Engineer: The target is a bacterial TlpA family protein disulfide reductase: MGVNDKAPDFSVVTDSGRRISRSDFGGRLLVLNFWATWCPPCLEEIPSLEELHKRLSAAGVVVLGISVDNDAEAYRRFLEQARVSFLTARDPEARIASRYGTFKFPETYLIDRHGRVREKIIGTADWTEPELFERVRRLSGET

The starting minibinder is: RRYINEYPPTEEGLREFLEAYREVIDEYRRRLGEEWLRRARDQLRFFFPERALRREFRRFFGLR

Computed backbone of the complex, before any changes:
């Protein structure tokens, strides 16, 4: 899947019980992160993703973490203790990740308000680094 | 930027991986306990030999 392609649709039930789809984020920038609780490189970026969420949610940025964990109990216990405030959902068969072509973790897609993939971030990132942070903020302000 | 898959599927590759992520692993072990660490070791069997995982997690973290 290439930059500026229409992002594949998906439907998940978030960990708070809400059913959502990719189209539910129309009008906002979606930071779609693929991860797992057993993935140390994924866990390394959680604090900066949380900071991104806190600083840019009012600017129309939504962070959604899609986990490929197949152990539901271990995943639930992780979330109870990890204090993540951004949206999370589990995709145990990796169906969404597969549609996006993500087979290595972490990977993150920046999807604009029109549902187009604007950037794919490969591997661990620091989401508070000025250049990346401003890129996300600028994308969220585009029409 | 680093993936798990960037490390060779060998005992040496596992050692390098654990060295690189020791602080992250120690942090989450502290917060979530031995159960999390044991599950993380077991899930890594898709990337490293099980024998190596058992040996290196015991060596690095004292995990049985």
């Amino acid at each position: 899947m290439g930059v500026n392609d229409k992002a594949p649709d998906f439907s998940v039930v978030t960990d708070s019980g809400r059913r959502i789809s990719r189209s539910d984020f129309g009008g906002r920038l979606l930071v779609l992160n693929f991860w797992a609780t057993w993935c140390p490189p994924c866990l390394e970026e959680i604090p900066s993703l949380e900071e991104l969420h806190k600083r840019l949610s009012a600017a129309g940025v939504v962070v959604l973490g899609i986990s490929v964990d197949n152990d539901a109990e271990a995943y639930r216990r992780f979330l109870e203790q990890a204090r993540v405030s951004f949206l999370t959902a589990r995709d145990p068969e990796a169906r969404i990740a597969s549609r996006y072509g993500t087979f290595k973790f972490p990977e993150t897609y920046l999807i604009d308000r029109h549902g187009r993939v604007r950037e794919k971030i490969i591997g661990t990132a620091d989401w508070t680094e000025p250049e990346l942070f401003e890129r996300v903020r600028r994308l969220s302000g585009e029409t | 930027r680093r993936y798990i898959n960037e490390y060779p599927p060998t005992e040496e590759g596992l050692r390098e991986f654990l060295e690189a992520y020791r602080e992250v692993i120690d942090e989450y072990r502290r917060r979530l306990g031995e159960e999390w660490l044991r599950r993380a070791r077991d899930q890594l069997r898709f990337f490293f030999p099980e024998r190596a995982l058992r040996r290196e997690f015991r060596r690095f973290f004292g995990l049985r």

Analyst: All structures and effects here come from comparing computed predictions, not from measurement.

Engineer: The first step is V24I+R29Y, in the binder's first helix. V24 rests on target P40, L43 and E44, while R29 has no steady contact. Does the variant gain or lose predicted affinity?

Analyst: It gains a great deal in the prediction and becomes the parent sequence. I24 keeps the same partners, Y29 makes no lasting contact, and binder R2 now meets target G123 and hydrogen-bonds to the T124 backbone. Isoleucine may fill the site better, but neither substitution is tested alone.

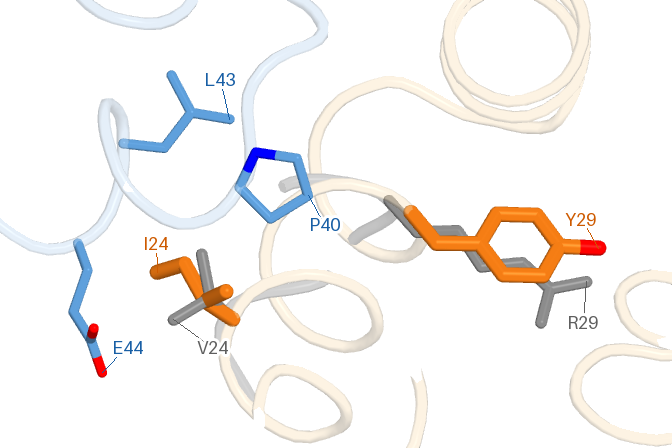
V24I+R29Y with target P40, L43 and E44, showing old side chains in gray, new ones in orange and target residues in blue. Each close-up shows one of several predicted models, with close polar atoms joined by dashes; the text follows the consensus of the predictions, so the two can differ.

Engineer: Binder Y21 lies against target P40, P41 and E44. R39, in the second helix, salt-bridges target D71 and touches A74. Would Y21K+R39P improve our hit?

Analyst: No, it is a major predicted setback, with no reliable placement on the target. Lysine removes a ring that suits prolines, and a new proline could distort the helix.

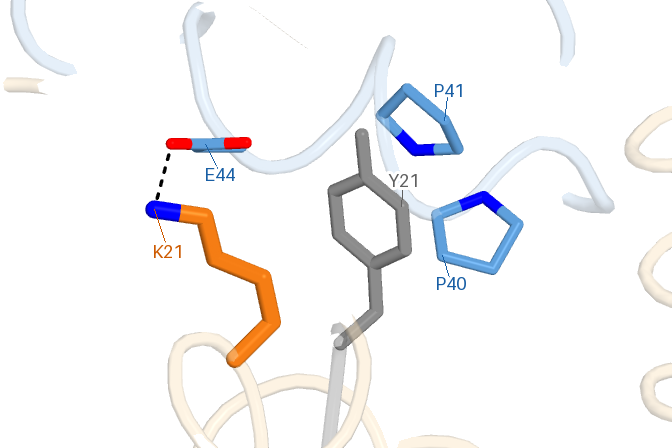
Y21K beside target P40, P41 and E44.

Engineer: In the second helix, E35 pairs with target R77, and Q43 leans on target W38. Would E35I+Q43L help or hurt?

Analyst: It hurts the modelled interaction badly and leaves the binding geometry uncertain. Isoleucine cannot keep the salt bridge, which may be part of the cost.

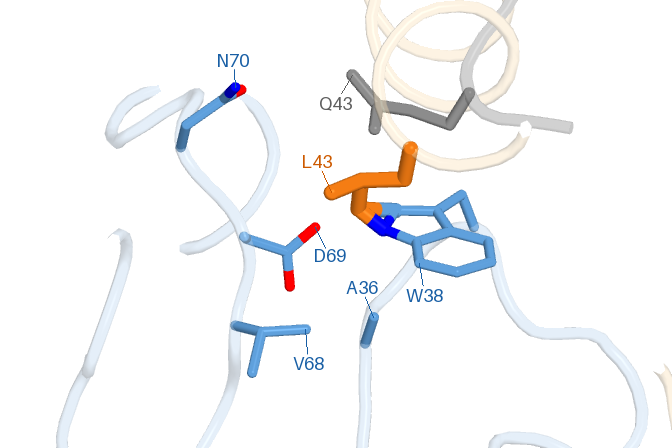
Q43L near target W38, D69 and N70.

Engineer: Y28, in the first helix, contacts target L43 and F78. F47, in the second, contacts target W38. Is Y28F+F47Y a stronger binder in the prediction?

Analyst: No, it is predicted to be far weaker, and its position is unresolved. One ring loses a hydroxyl and the other gains one, but the contacts cannot say which matters.

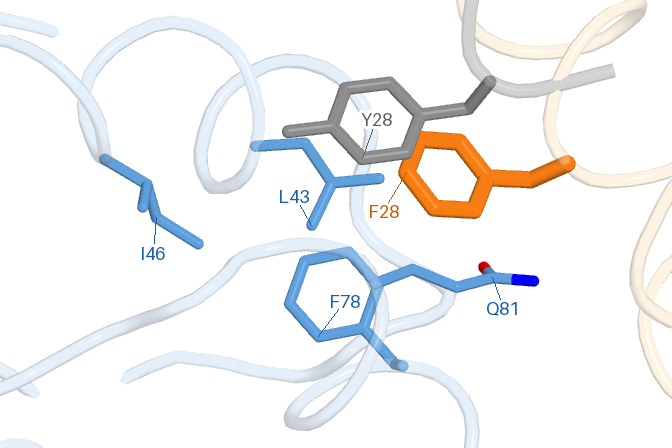
Y28F among target L43, I46, F78 and Q81.

Engineer: N5, in the binder's opening loop, touches target K104, and F47 sits on target W38. Is the binder improved by N5L+F47Y?

Analyst: It appears not; computed binding worsens sharply, without a trustworthy complex. A second loss with F47Y hints that a hydroxyl is unwelcome there, though N5L may contribute.

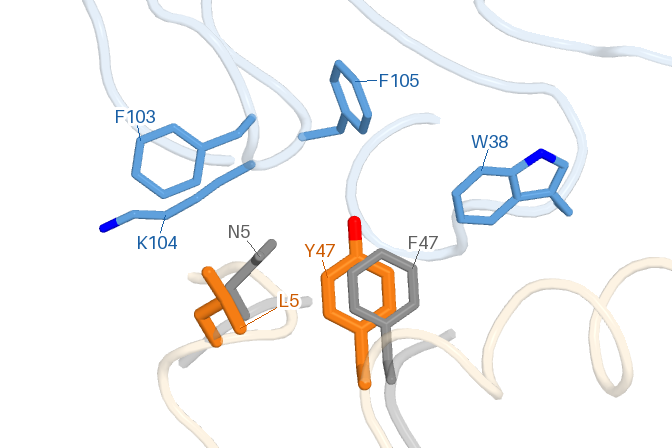
N5L+F47Y with target W38, K104 and F105.

Engineer: R39N+Q43Y replaces the arginine that reaches target D71 and A74 and the glutamine on target W38. Does affinity rise or fall against the parent sequence?

Analyst: Predicted affinity falls steeply, and no dependable arrangement emerges. Tyrosine may be too bulky beside target W38, but this step does not separate the substitutions.

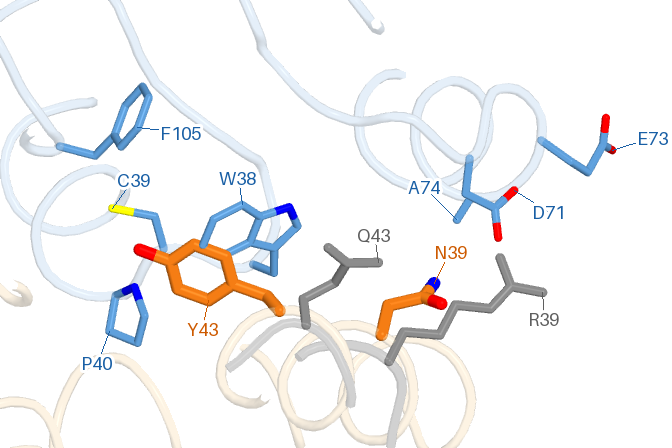
R39N+Q43Y laid onto the earlier design's pose, near target W38, D71 and A74.

Engineer: R31, in the first helix, only grazes target Q81 and A82. Would switching to R31K be an improvement?

Analyst: No, a large setback is predicted, with the binding mode in doubt. The charge is unchanged, and such light contacts do not explain the loss.

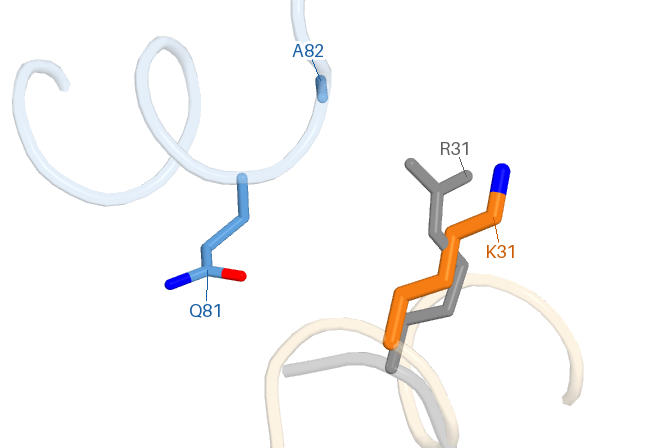
R31K beside target Q81 and A82.

Engineer: In the opening loop, Y3 lies against target K104, I122 and G123, and N5 also meets K104. Does Y3T+N5W help or hurt?

Analyst: It is expected to hurt greatly, and the new contacts cannot be trusted. Threonine is plausibly too short to span the surface that tyrosine covers.

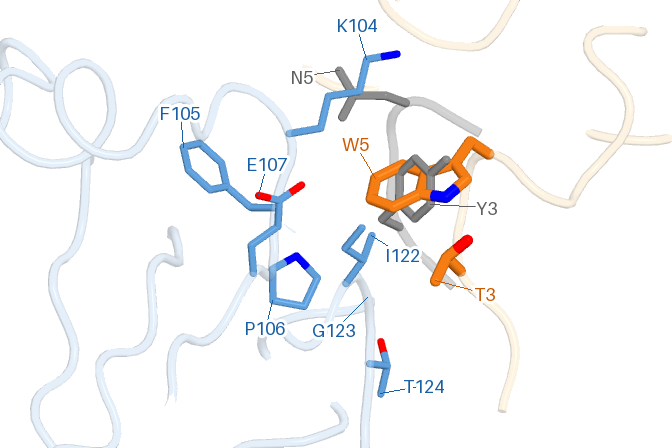
Y3T+N5W with target K104, F105, I122 and G123.

Engineer: In the second helix, W36 hydrogen-bonds to the target's T37 backbone and touches L43, while A40 meets target W38. Is W36F+A40L predicted to bind more strongly?

Analyst: No, modelled binding is much weaker, with no clear docking position. Phenylalanine lacks the ring NH that donates the hydrogen bond, which is one possible cause.

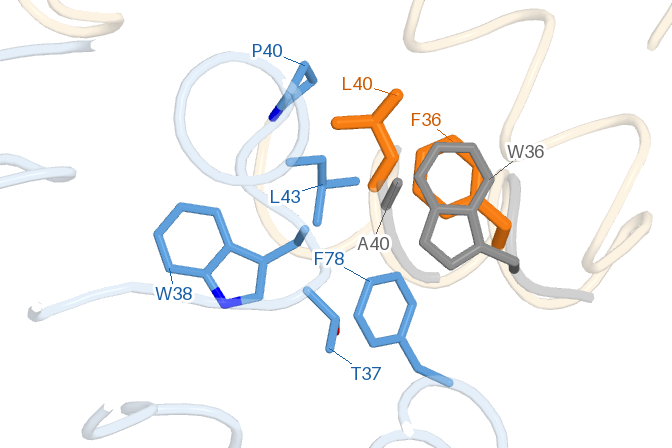
W36F+A40L near target T37, W38, P40 and L43.

Engineer: Loop residue R2 contacts target G123 and hydrogen-bonds with T124, and Q43 rests on target W38. Does R2L+Q43L improve the binder?

Analyst: Apparently not; predicted binding deteriorates severely, and the complex is uncertain. Both sites lose polar side chains. Q43L has now featured in two losses, though never alone.

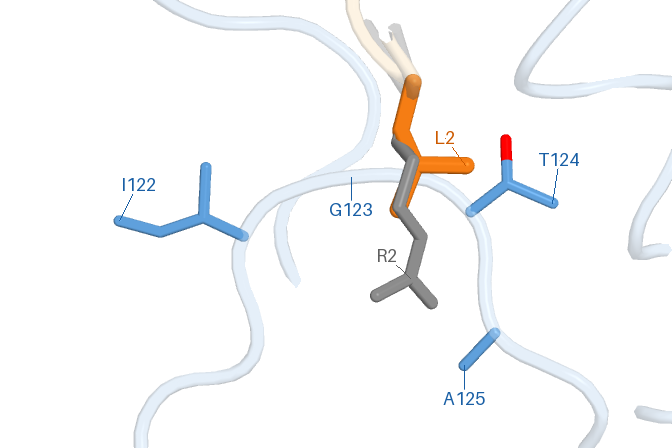
R2L overlaid on the earlier design's pose, beside target I122, G123 and T124.

Engineer: Y21I+E35Q changes the tyrosine on target P40, P41 and E44, and the glutamate paired with target R77. Is affinity gained or lost?

Analyst: Much of the computed affinity is lost, along with any convincing placement. These positions may need the flat ring, the negative charge, or both.

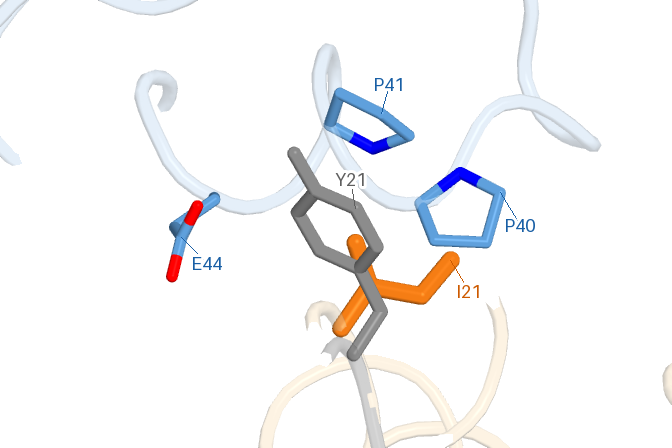
Y21I superimposed on the earlier design's pose, with target P40, P41 and E44.

Engineer: Binder Y3 covers target K104, I122 and G123, and Y28 covers target L43 and F78. Would Y3N+Y28L be an advance on the parent sequence?

Analyst: No, the prediction is far worse and offers no firm geometry. Both substitutions remove aromatic rings, so reduced packing surface is a reasonable guess.

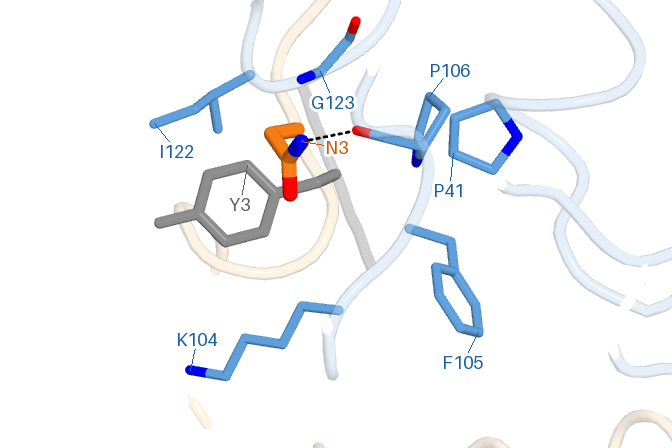
Y3N near target K104, F105, I122 and G123.

Engineer: Binder A40 touches target W38, while F60, in the third helix, has no steady target partner. Would A40L+F60R help or hurt?

Analyst: It helps predicted binding, and this becomes the parent sequence. L40 packs against target P40, while R60 makes no lasting contact. Binder Y3 gains target F105 and a hydrogen bond to E107, and R2 trades target G123 and some T124 bonding for I122. Leucine may suit the nonpolar proline ring, although F60R could share the credit. This also casts suspicion on W36F in the earlier pairing.

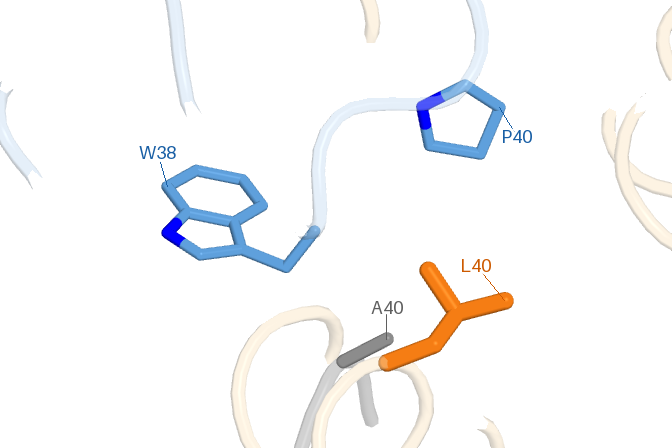
A40L beside target W38 and P40.

Engineer: In the first helix, F17 rests on target P40 and P41, and I24 on target P40, L43 and E44. Is F17T+I24W expected to be stronger?

Analyst: No, it is expected to be far weaker, with no settled position. Tryptophan could overcrowd its site, while threonine gives up an aromatic face.

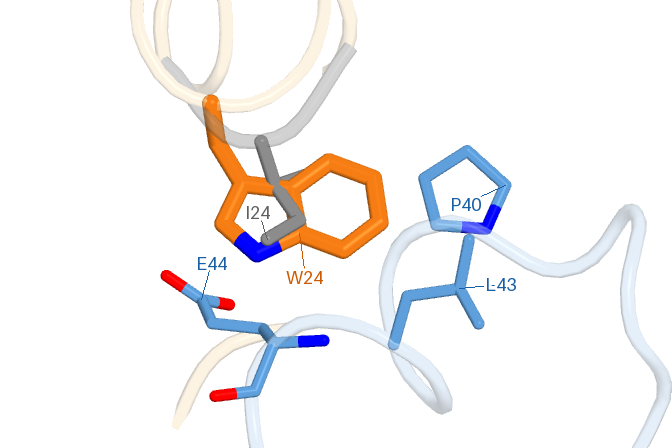
I24W placed on the earlier design's pose, against target P40, L43 and E44.

Engineer: Is the binder improved by I24Q alone, at that same contact with target P40, L43 and E44?

Analyst: It appears not; modelled binding drops heavily. The new contacts are unreliable, but this isolated change suggests that a polar amide suits the proline and leucine patch poorly.

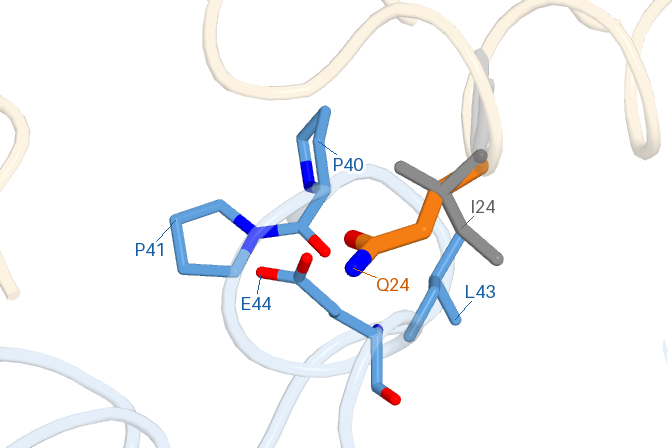
I24Q laid onto the earlier design's pose, near target P40, L43 and E44.

Engineer: Binder N5 touches target K104, and F47 now only brushes target W38. Does N5W+F47I gain or lose affinity?

Analyst: It loses a lot of predicted affinity. W5 reaches target K104 and F105, but I47 has no steady contact. Binder R1 gains a salt bridge to target E44, and Y3 gains target G123. Meanwhile R2, Y3 and I4 lose packing against target I122, E107 and P41, respectively. The loop rearrangement or the missing ring at 47 may outweigh the additions.

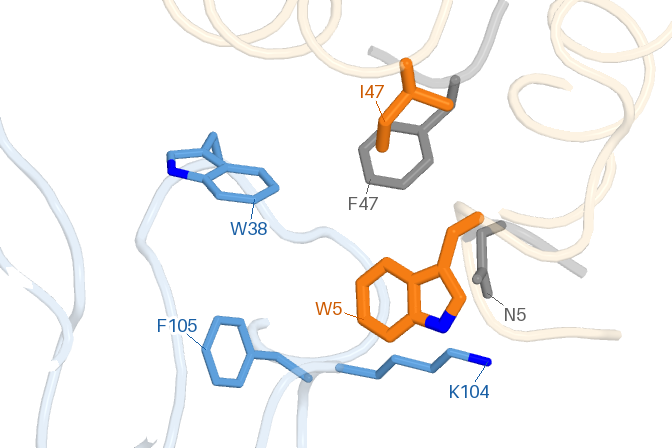
N5W+F47I with target W38, K104 and F105.

Engineer: Binder W36 bonds to the target's T37 backbone and contacts L43 and F78, while R39 now just packs against target A74. Would W36I+R39V improve our hit?

Analyst: No, it is a severe computed setback. V39 keeps target A74, but I36 merely skims that residue, and binder I4 and N5 lose target P41 and K104. Losing tryptophan's hydrogen bond and broad packing is the likelier cause.

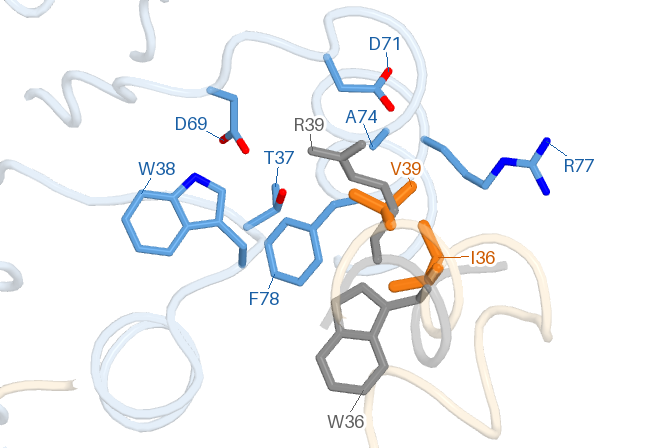
W36I+R39V among target T37, A74 and F78.

Engineer: In the opening loop, R2 touches target I122, and I4 touches target P41. Would R2V+I4M help or hurt?

Analyst: It hurts in the prediction, though less drastically. V2 meets target F105, and M4 spreads over target W38, C39, P40 and P41. However, binder Y3 loses its packing and hydrogen bond with target E107, and N5 loses target K104. The new packing may pull the loop from better contacts.

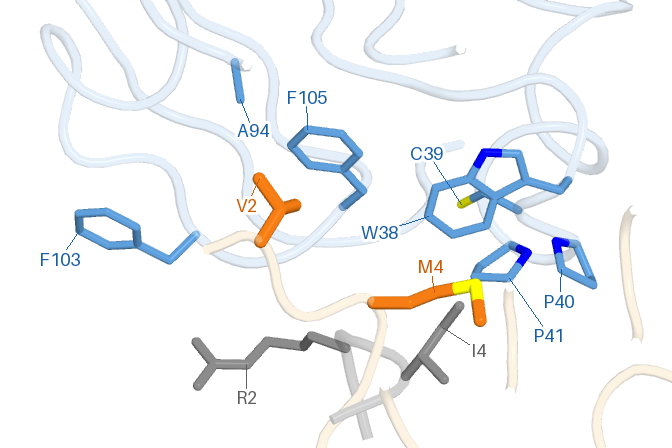
R2V+I4M near target W38, C39, P40, P41 and F105, with the old binder laid onto the new pose.

Engineer: R39N by itself replaces the arginine resting on target A74. Is that a stronger binder in the model?

Analyst: Yes, it is predicted to be stronger and is carried forward. N39 lightly touches target T37, W38, D69 and A74. Binder Q43 gains a hydrogen bond to target N70, while F17 loses target P41. Asparagine may let the helix settle against this target loop. That points to Q43Y in the earlier paired loss, although the parent sequence there differs and R39 still has its salt bridge.

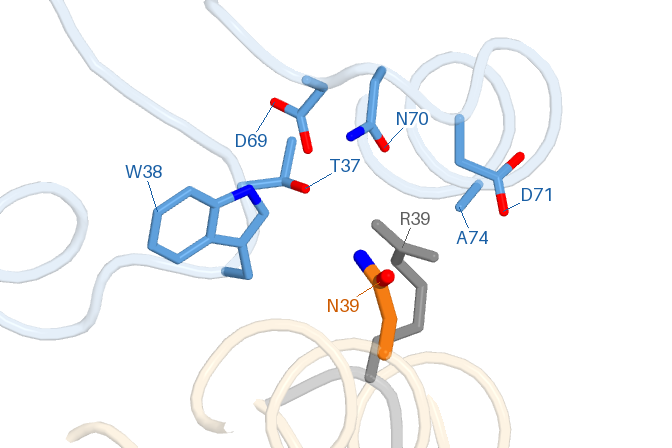
R39N with target T37, W38, D69, N70 and A74.

Engineer: Which design is best overall?

Analyst: The one carrying V24I+R29Y+R39N+A40L+F60R. It is predicted to bind far better than the start, with a confidently modelled interface: RRYINEYPPTEEGLREFLEAYREIIDEYYRRLGEEWLRNLRDQLRFFFPERALRREFRRRFGLR

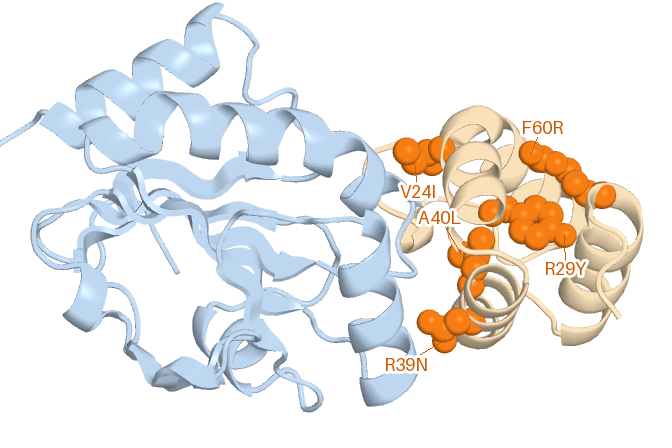
The final complex, with the target pale blue, the binder pale orange and side chains that differ from the start as orange spheres.

Engineer: What does this target want from a binder?

Analyst: The predictions favor nonpolar cover over target P40, P41 and L43, supplied by binder F17, Y21, I24, I25 and L40. Isoleucine does best among the residues tried at 24. Nearby, binder Y28, L32 and W36 cover target F78, with W36 also donating a hydrogen bond to the target's T37 backbone. Binder I4, Q43 and F47 pack against target W38.

Around that core, they favor specific polar contacts: E35 with target R77, Q43 with target N70, and Y3 with target E107, its ring lying along target K104, F105 and I122. In single substitutions, asparagine beats arginine at binder position 39, and arginine beats lysine at 31 for unclear reasons.

They argue against a polar or very bulky residue at 24, replacing the interface aromatics, removing the charge at 35, and adding loop bulk at the expense of existing contacts. Most of those warnings come from paired substitutions, so the blame on any one residue remains an inference.